The target is a thioredoxin-like fold domain-containing protein.

Target sequence: MGHNIEVFTAGCHLCKETMEIVQKAKCSECTVTEYNILEKCESEICLKKAKEYGIKTVPTIVIDRKIAIEGKPTTRQVKDALGL

Starting nanobody, numbered sequentially along the chain: EVQLLESGGGEVQPGGSLRLSCAASGFTMRGVEMHWYRQAPGKQREWVSTIFDEDVRLYAESVKGRFTISRDNAKNTLYLQMSSLRAEDTAVYYCARRDEDNPGAFVWGQGTLVTVKP

Predicted starting complex, target first:
């Protein structure tokens, strides 16, 4: 039921809008983690994840360890990706 | 000490290409997280692209597929290859690296102007 949502960001305007859309569209049991490549990527975890997933653009939404949406989504795109 | 010097800006027609350069001095660029930002007239400076190493290069959605970040470690120089340029790409382009003495801040170059004529 719940999904693991990971959003790769760079502190940009589109990134902020993306986080807002994801938070509003997610299921109640979904988890959302933000990886800001400009602030906390120095811990190696977000770089390892970016390499693992093949992240090329920001913002990018990863759902259940698969890239789901590249770029700022619409609410419909997020709900569709979550099966809602 | 640490200095960044951008060059390669100019005027170009829509659909055209430019390659920007950022010469670094005061540090060795290999393995260092390097960034490109831009600032359009009347707007805030925005992130464009980051290179962490040869395997991890990230781009803003607005430039994906059109811009390529790279570097030549022998020349200690960062590049931004821009293609399929659009009017909205008009901006002063800056290269940057983190300021190791003041985390959260960047060391900036002076910028190079790119103008895409309508």
């Amino acid at each position: 039921m719940g999904h693991n949502i990971e959003v790769f960001t760079a502190g940009c305007h589109l990134c902020k809008e993306t986080m807002e859309i994801v938070q509003k569209a997610k299921c109640s049991e979904c988890t959302v983690t933000e990886y800001n490549i400009l602030e906390k990527c120095e811990s190696e975890i977000c770089l390892k994840k970016a390499k693992e997933y093949g992240i090329k653009t920001v913002p990018t939404i990863v759902i259940d360890r698969k890239i789901a949406i590249e770029g700022k989504p619409t609410t419909r795109q997020v709900k569709d990706a979550l099966g809602l | 000490e640490v200095q960044l010097l951008e060059s390669g800006g100019g005027e170009v027609q829509p659909g055209g290409s430019l390659r920007l350069s950022c010469a670094a001095s005061g540090f060795t660029m290999r393995g260092v997280e390097m960034h490109w930002y831009r600032q359009a007239p009347g707007k805030q400076r925005e992130w464009v692209s980051t290179i962490f190493d040869e395997d991890v290069r990230l781009y803003a959605e607005s430039v994906k597929g059109r811009f390529t970040i790279s570097r030549d470690n022998a020349k200690n120089t960062l590049y931004l290859q821009m293609s399929s340029l659009r009017a909205e790409d008009t901006a002063v382009y800056y290269c940057a690296r983190r300021d190791e003495d003041n985390p959260g801040a960047f060391v900036w170059g002076q910028g190079t102007l790119v103008t895409v004529k309508p």

Nothing here rests on measurement: every structure and every effect on binding is a prediction.

## Trial 1: R57→Y

R57→Y, in the binder's CDR2, is a predicted loss for binding. The arginine only grazes target I55 and K56, whereas the tyrosine packs against K56. Closer contact brings no benefit, and the contacts do not show why. The starting design remains the parent, the best design so far and the one on which the next mutation is made.

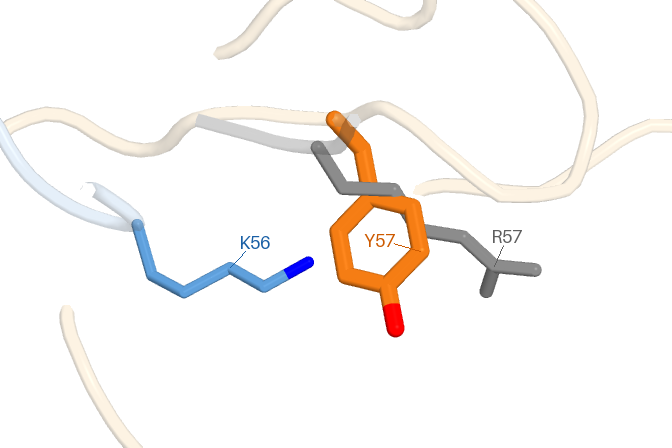
R57→Y beside target K56, with the old side chain in gray, the new one in orange and the target in blue. Each close-up shows one of several predicted models, with close polar atoms joined by dashes; the text goes by what most predictions agree on, which may be fewer bonds.

## Trial 2: R98→I

R98→I, in CDR3, renders the binder far less sticky toward the target in the model. The parent's arginine makes a hydrogen bond to the backbone of target L38, which an isoleucine side chain cannot do. The variant has no reliable bound pose, so the loss of that bond is an inferred cause. R98 stays.

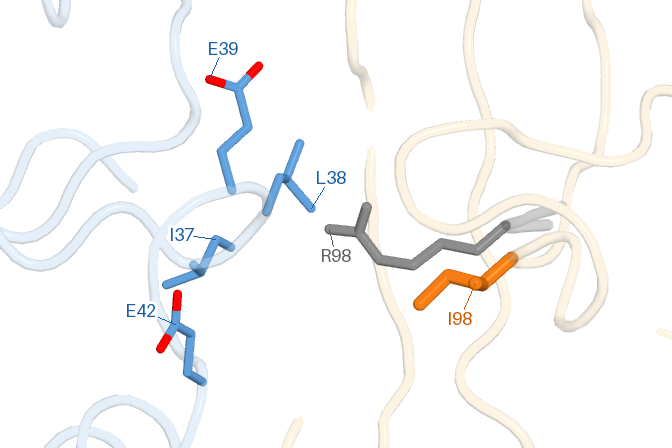
R98→I with target I37, L38, E39 and E42.

## Trial 3: D55→K/R98→K

With D55→K/R98→K, predicted affinity is sharply down. In the parent, D55 of CDR2 brushes target K51 and R98 bonds to the target backbone; the variant cannot be placed with confidence. A lysine at 55 may repel target K51, and one at 98 keeps the charge but lacks arginine's reach and branched hydrogen-bonding group. Either could be responsible, and neither is kept.

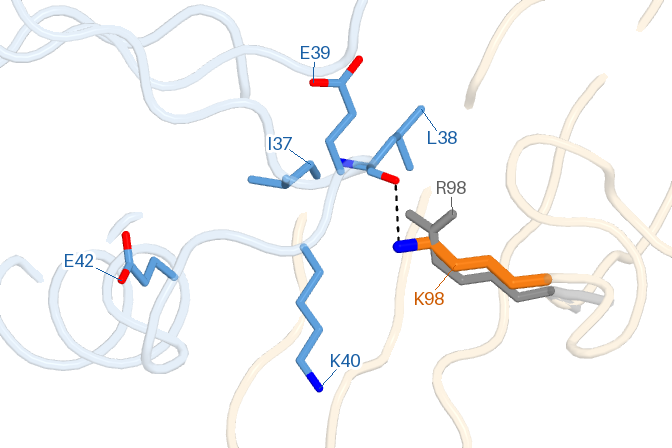
R98→K with target I37, L38, E39, K40 and E42.

## Trial 4: D53→N/R98→T

Grafting D53→N/R98→T onto the parent greatly loosens its predicted grip. Asparagine removes the charge with which D53 of CDR2 forms a salt bridge to target K51, and threonine is probably too short to reach the backbone of target L38. No dependable pose emerges, and the pair is dropped. The two effects cannot be separated, although every variant lacking R98 has fared the same way.

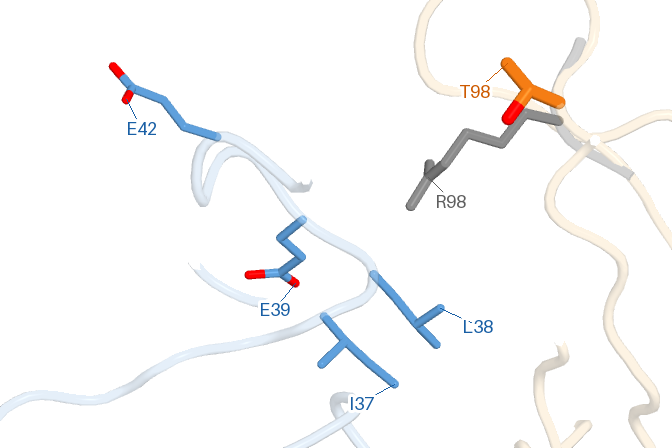
R98→T with target I37, L38, E39 and E42.

## Trial 5: D55→Y

Set against the parent, the D55→Y variant is predicted to bind worse. The aspartate lies at the fringe of the interface near target K51, and the tyrosine only skims target K51 and K56. The mutation may give up a loose attraction to lysine without burying the ring in return. D55 is retained.

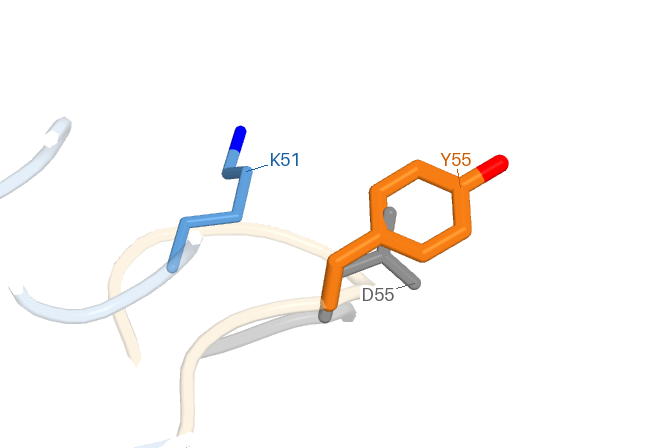
D55→Y beside target K51.

## Trial 6: F52→Y

The mutation modelled here is F52→Y, in CDR2, and it appears to leave binding about the same. Phenylalanine rests against target I37 and L47, while tyrosine keeps only L47. Either ring seems adequate on this hydrophobic surface, and the hydroxyl finds no evident partner. The parent keeps F52.

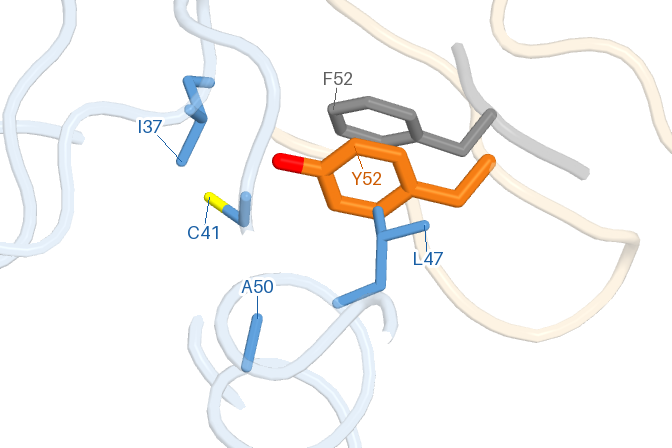
F52→Y with target I37, C41, L47 and A50.

## Trial 7: Y59→W

Y59→W, in CDR2, is a loss for computed binding. Both residues make backbone-to-backbone hydrogen bonds with target K56 and V58, and tryptophan adds packing against K56. Main-chain pairing has no need of a larger ring, but the contacts do not explain why the ring should be harmful. Y59 stays.

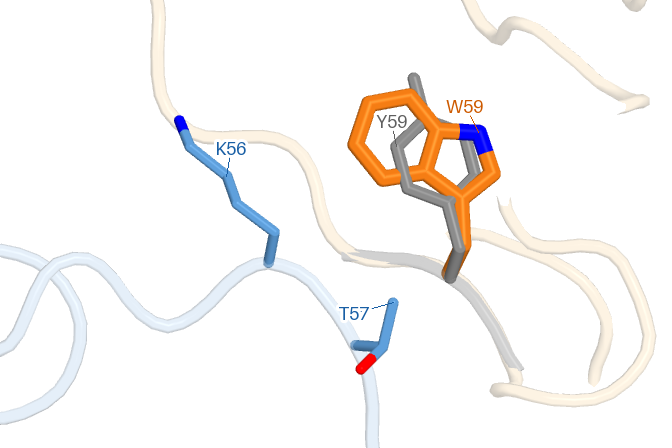
Y59→W with target K56 and T57.

## Trial 8: V56→Y

V56→Y, in CDR2, is predicted to make the binder stickier toward the target. Valine reaches only target K51. Tyrosine lies across the target's helical residues L47, A50 and K51 and makes a hydrogen bond to the backbone of target I55. The site appears to suit a flat nonpolar surface combined with a polar group that can engage the main chain.

Elsewhere, binder L58 and E61 gain packing against target T57, while binder W47 loses its contact with target I37. The variant becomes the parent.

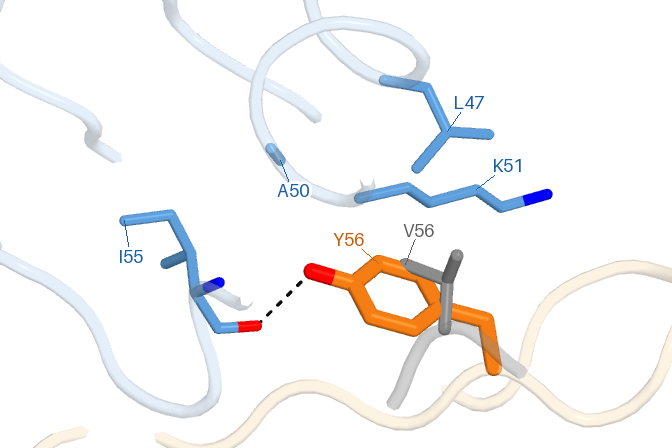
V56→Y with target L47, A50, K51 and I55.

## Trial 9: F52→Y with Y56 present

For F52→Y on the new parent, predicted affinity is essentially flat. The ring again keeps target L47 and gives up I37, and binder L58 also loses its packing against target T57 and V58. A similar outcome in both backgrounds suggests that the hydroxyl is tolerated but adds nothing. F52 is retained.

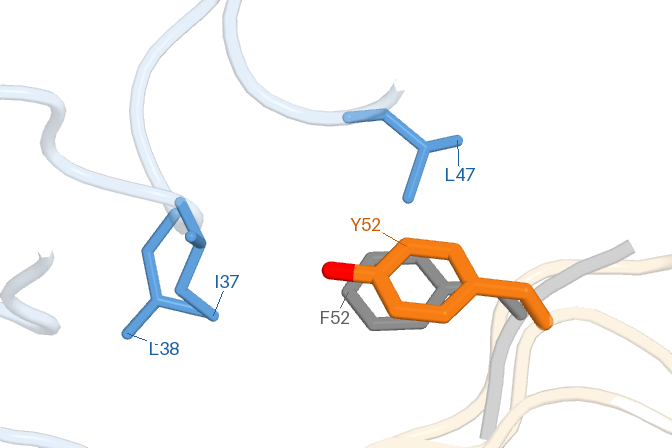
F52→Y with target I37, L38 and L47.

## Trial 10: L58→V

Introducing L58→V into the parent's CDR2 improves its predicted grip. Leucine touches target I37 and the loop from I55 to V58, whereas valine keeps only I37 and T57. Meanwhile, binder Y56 gains a hydrogen bond to the backbone of target A50.

The smaller side chain may let CDR2 settle more favorably against the target, so that a residue can touch less while the interface as a whole fits better. Valine is carried forward with Y56.

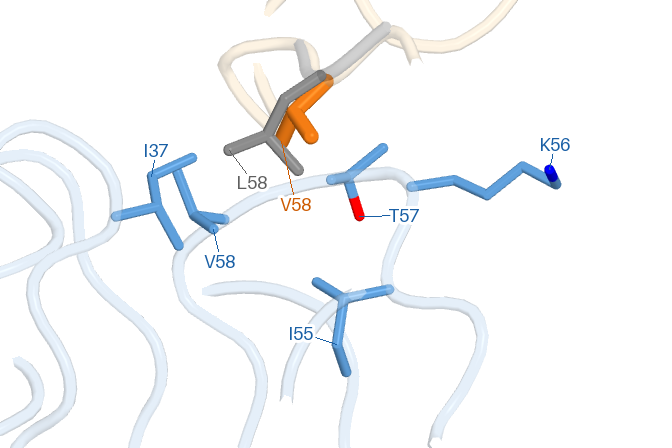
Binder L58→V with target I37, I55, K56, T57 and V58.

## Trial 11: Y56→W

Compared with the parent, the Y56→W variant has worse computed binding. Tryptophan preserves the packing against target L47, A50 and K51 and the hydrogen bond to I55, but loses the bond to the A50 backbone. Binder V58 picks up target K56, and binder T50 loses target L38. Tyrosine's shape and the placement of its hydroxyl probably matter more than aromatic area. Y56 stays.

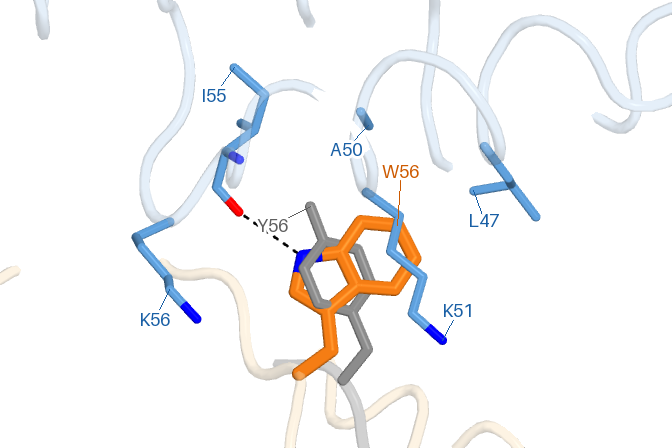
Y56→W with target L47, A50, K51, I55 and K56.

## Trial 12: V58→E

When V58→E is modelled in the binder, it appears to impair binding severely. Valine sits against target I37 and T57; the glutamate variant yields no trustworthy pose. A likely reason is the cost of stripping water from a carboxylate to put it beside a nonpolar side chain, a cost that nearby target K56 does not seem to offset. The parent is unchanged.

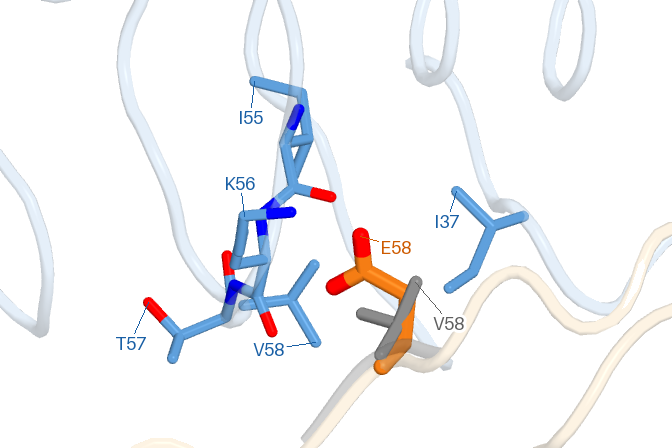
Binder V58→E, laid onto the parent's pose, with target I37, I55, K56, T57 and V58.

## Trial 13: Y56→V

The reversion Y56→V is a large predicted loss for binding. Valine contacts only target K51, forfeiting the packing against L47 and A50 and the hydrogen bonds to the A50 and I55 backbone. Binder W47 regains target I37, which does not compensate. The result supports a central role for Y56, which is kept.

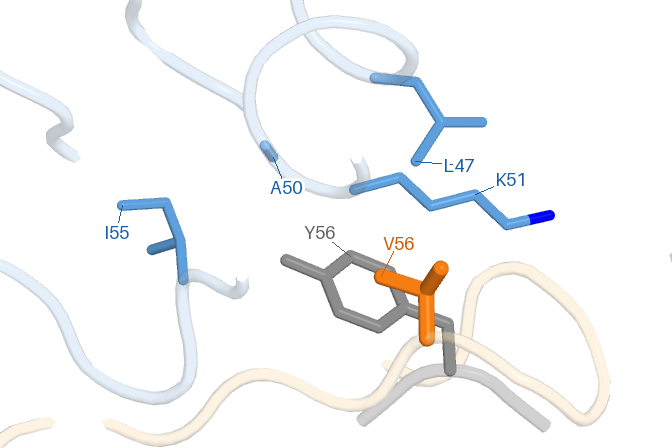
Y56→V with target L47, A50, K51 and I55.

## Trial 14: E54→D/R57→I

With E54→D/R57→I, both in CDR2, predicted affinity is up. E54 has no steady contact with the target, but the shorter aspartate forms a salt bridge with target K51. Isoleucine at 57, like the arginine before it, only grazes target I55 and K56.

The salt bridge is the visible change, though removing a positive charge near the target's lysines could also help. Neither mutation is tested alone, so the credit belongs to the pair. Both pass into the new parent.

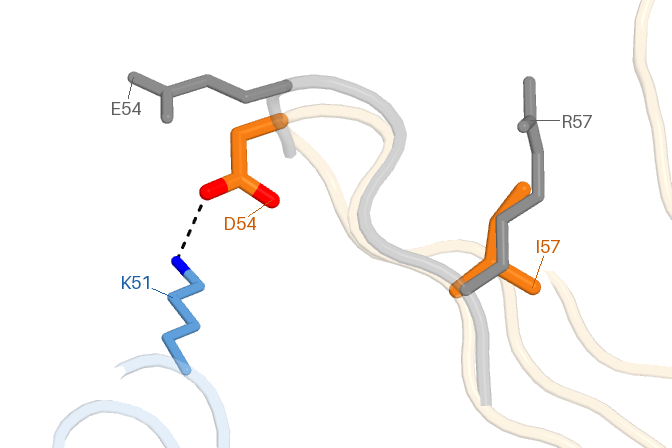
E54→D/R57→I with target K51.

## Trial 15: Y56→V/V58→L

Grafting Y56→V/V58→L onto this parent greatly loosens its modelled grip. Binder position 56 again loses its hydrogen bonds and retains only target K51. Leucine at 58 keeps target I37 and trades T57 for I55 and K56, while binder T50 loses target L38. D54 and I57 evidently cannot make up for the return of these starting residues, and the variant is set aside.

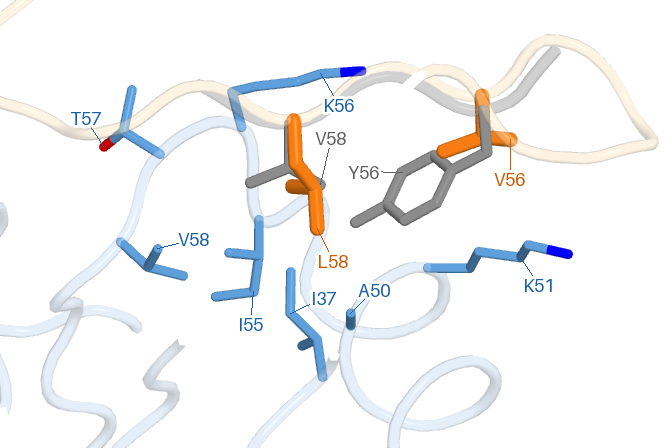
Binder Y56→V/V58→L with target I37, A50, K51 and I55 through V58.

## Trial 16: V58→L

Assessed against the same parent, binder V58→L alone is predicted to bind worse. Leucine makes the same exchange of target T57 for I55 and K56 while keeping I37. The penalty is smaller than for the double reversion, which suggests that both Y56 and the compact valine contribute. The parent keeps V58.

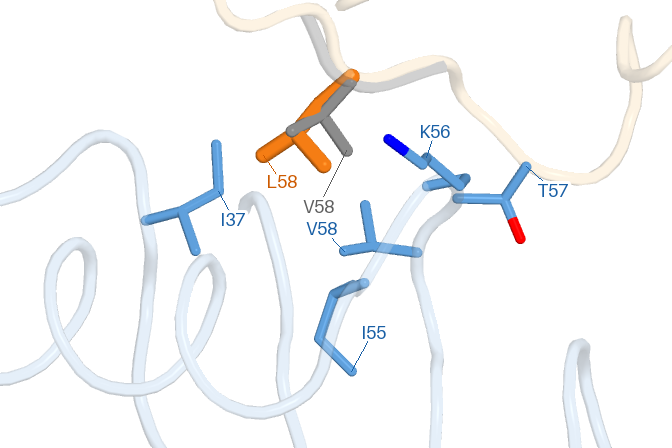
Binder V58→L with target I37, I55, K56, T57 and V58.

## Trial 17: V58→Q/Y59→R

The binder mutations modelled here are V58→Q/Y59→R, and they appear to weaken binding greatly. In the parent, V58 packs against target I37 and T57, and Y59 pairs with the backbone of target K56 and V58. The variant has no convincing pose. Glutamine may be too polar for the valine's site, and arginine may be repelled by target K56, but the trial cannot distinguish these effects. Neither is adopted.

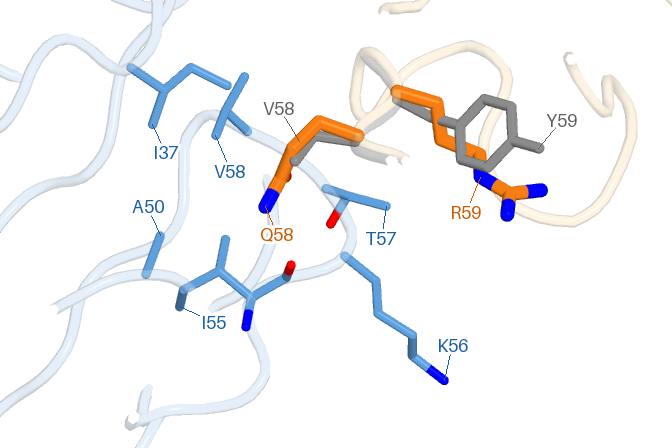
Binder V58→Q/Y59→R, laid onto the parent's pose, with target I37, A50 and I55 through V58.

## The final design and the target's preferences

The best design is the parent established in trial 14. It carries E54→D/V56→Y/R57→I/L58→V and is predicted to bind far better than the starting nanobody, with a confidently modelled interface.

Final sequence: EVQLLESGGGEVQPGGSLRLSCAASGFTMRGVEMHWYRQAPGKQREWVSTIFDDDYIVYAESVKGRFTISRDNAKNTLYLQMSSLRAEDTAVYYCARRDEDNPGAFVWGQGTLVTVKP

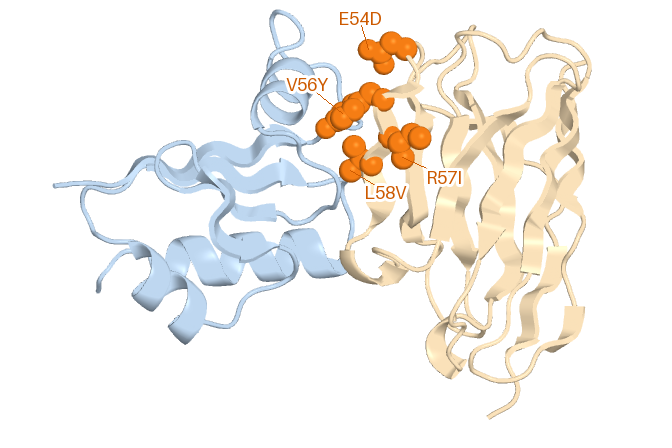
The whole final complex, with the target in pale blue, the binder in pale orange and the side chains changed by E54→D/V56→Y/R57→I/L58→V as orange spheres.

The predictions favor a CDR2 fitted to the target's helix at L47, A50 and K51 and its loop from I55 to V58. Binder position 56 does best with tyrosine, which combines packing with hydrogen bonds to the target backbone. Position 58 prefers a compact nonpolar valine against target I37 and T57, and position 52 accepts phenylalanine or tyrosine against target L47. Target K51 has an acidic binder partner, D53 at the start and D54 at the end, the latter favored together with I57.

Around this core, binder Y59 and E61 pair with the target loop through their backbones, and R98 bonds to the backbone of target L38 and is best preserved. Binder W47 covers target A10, I37, L38 and V58, binder T50 touches target L38, and binder K64 forms a salt bridge with target E70. No trial tests alternatives to binder W47, T50, E61 or K64.

The predictions disfavor charge at binder position 58, and possibly polarity in general there, along with valine at 56, tryptophan at 56 or 59, and tyrosine at the peripheral positions 55 and 57. Added bulk is favored only where it brings both packing and a well-placed hydrogen bond.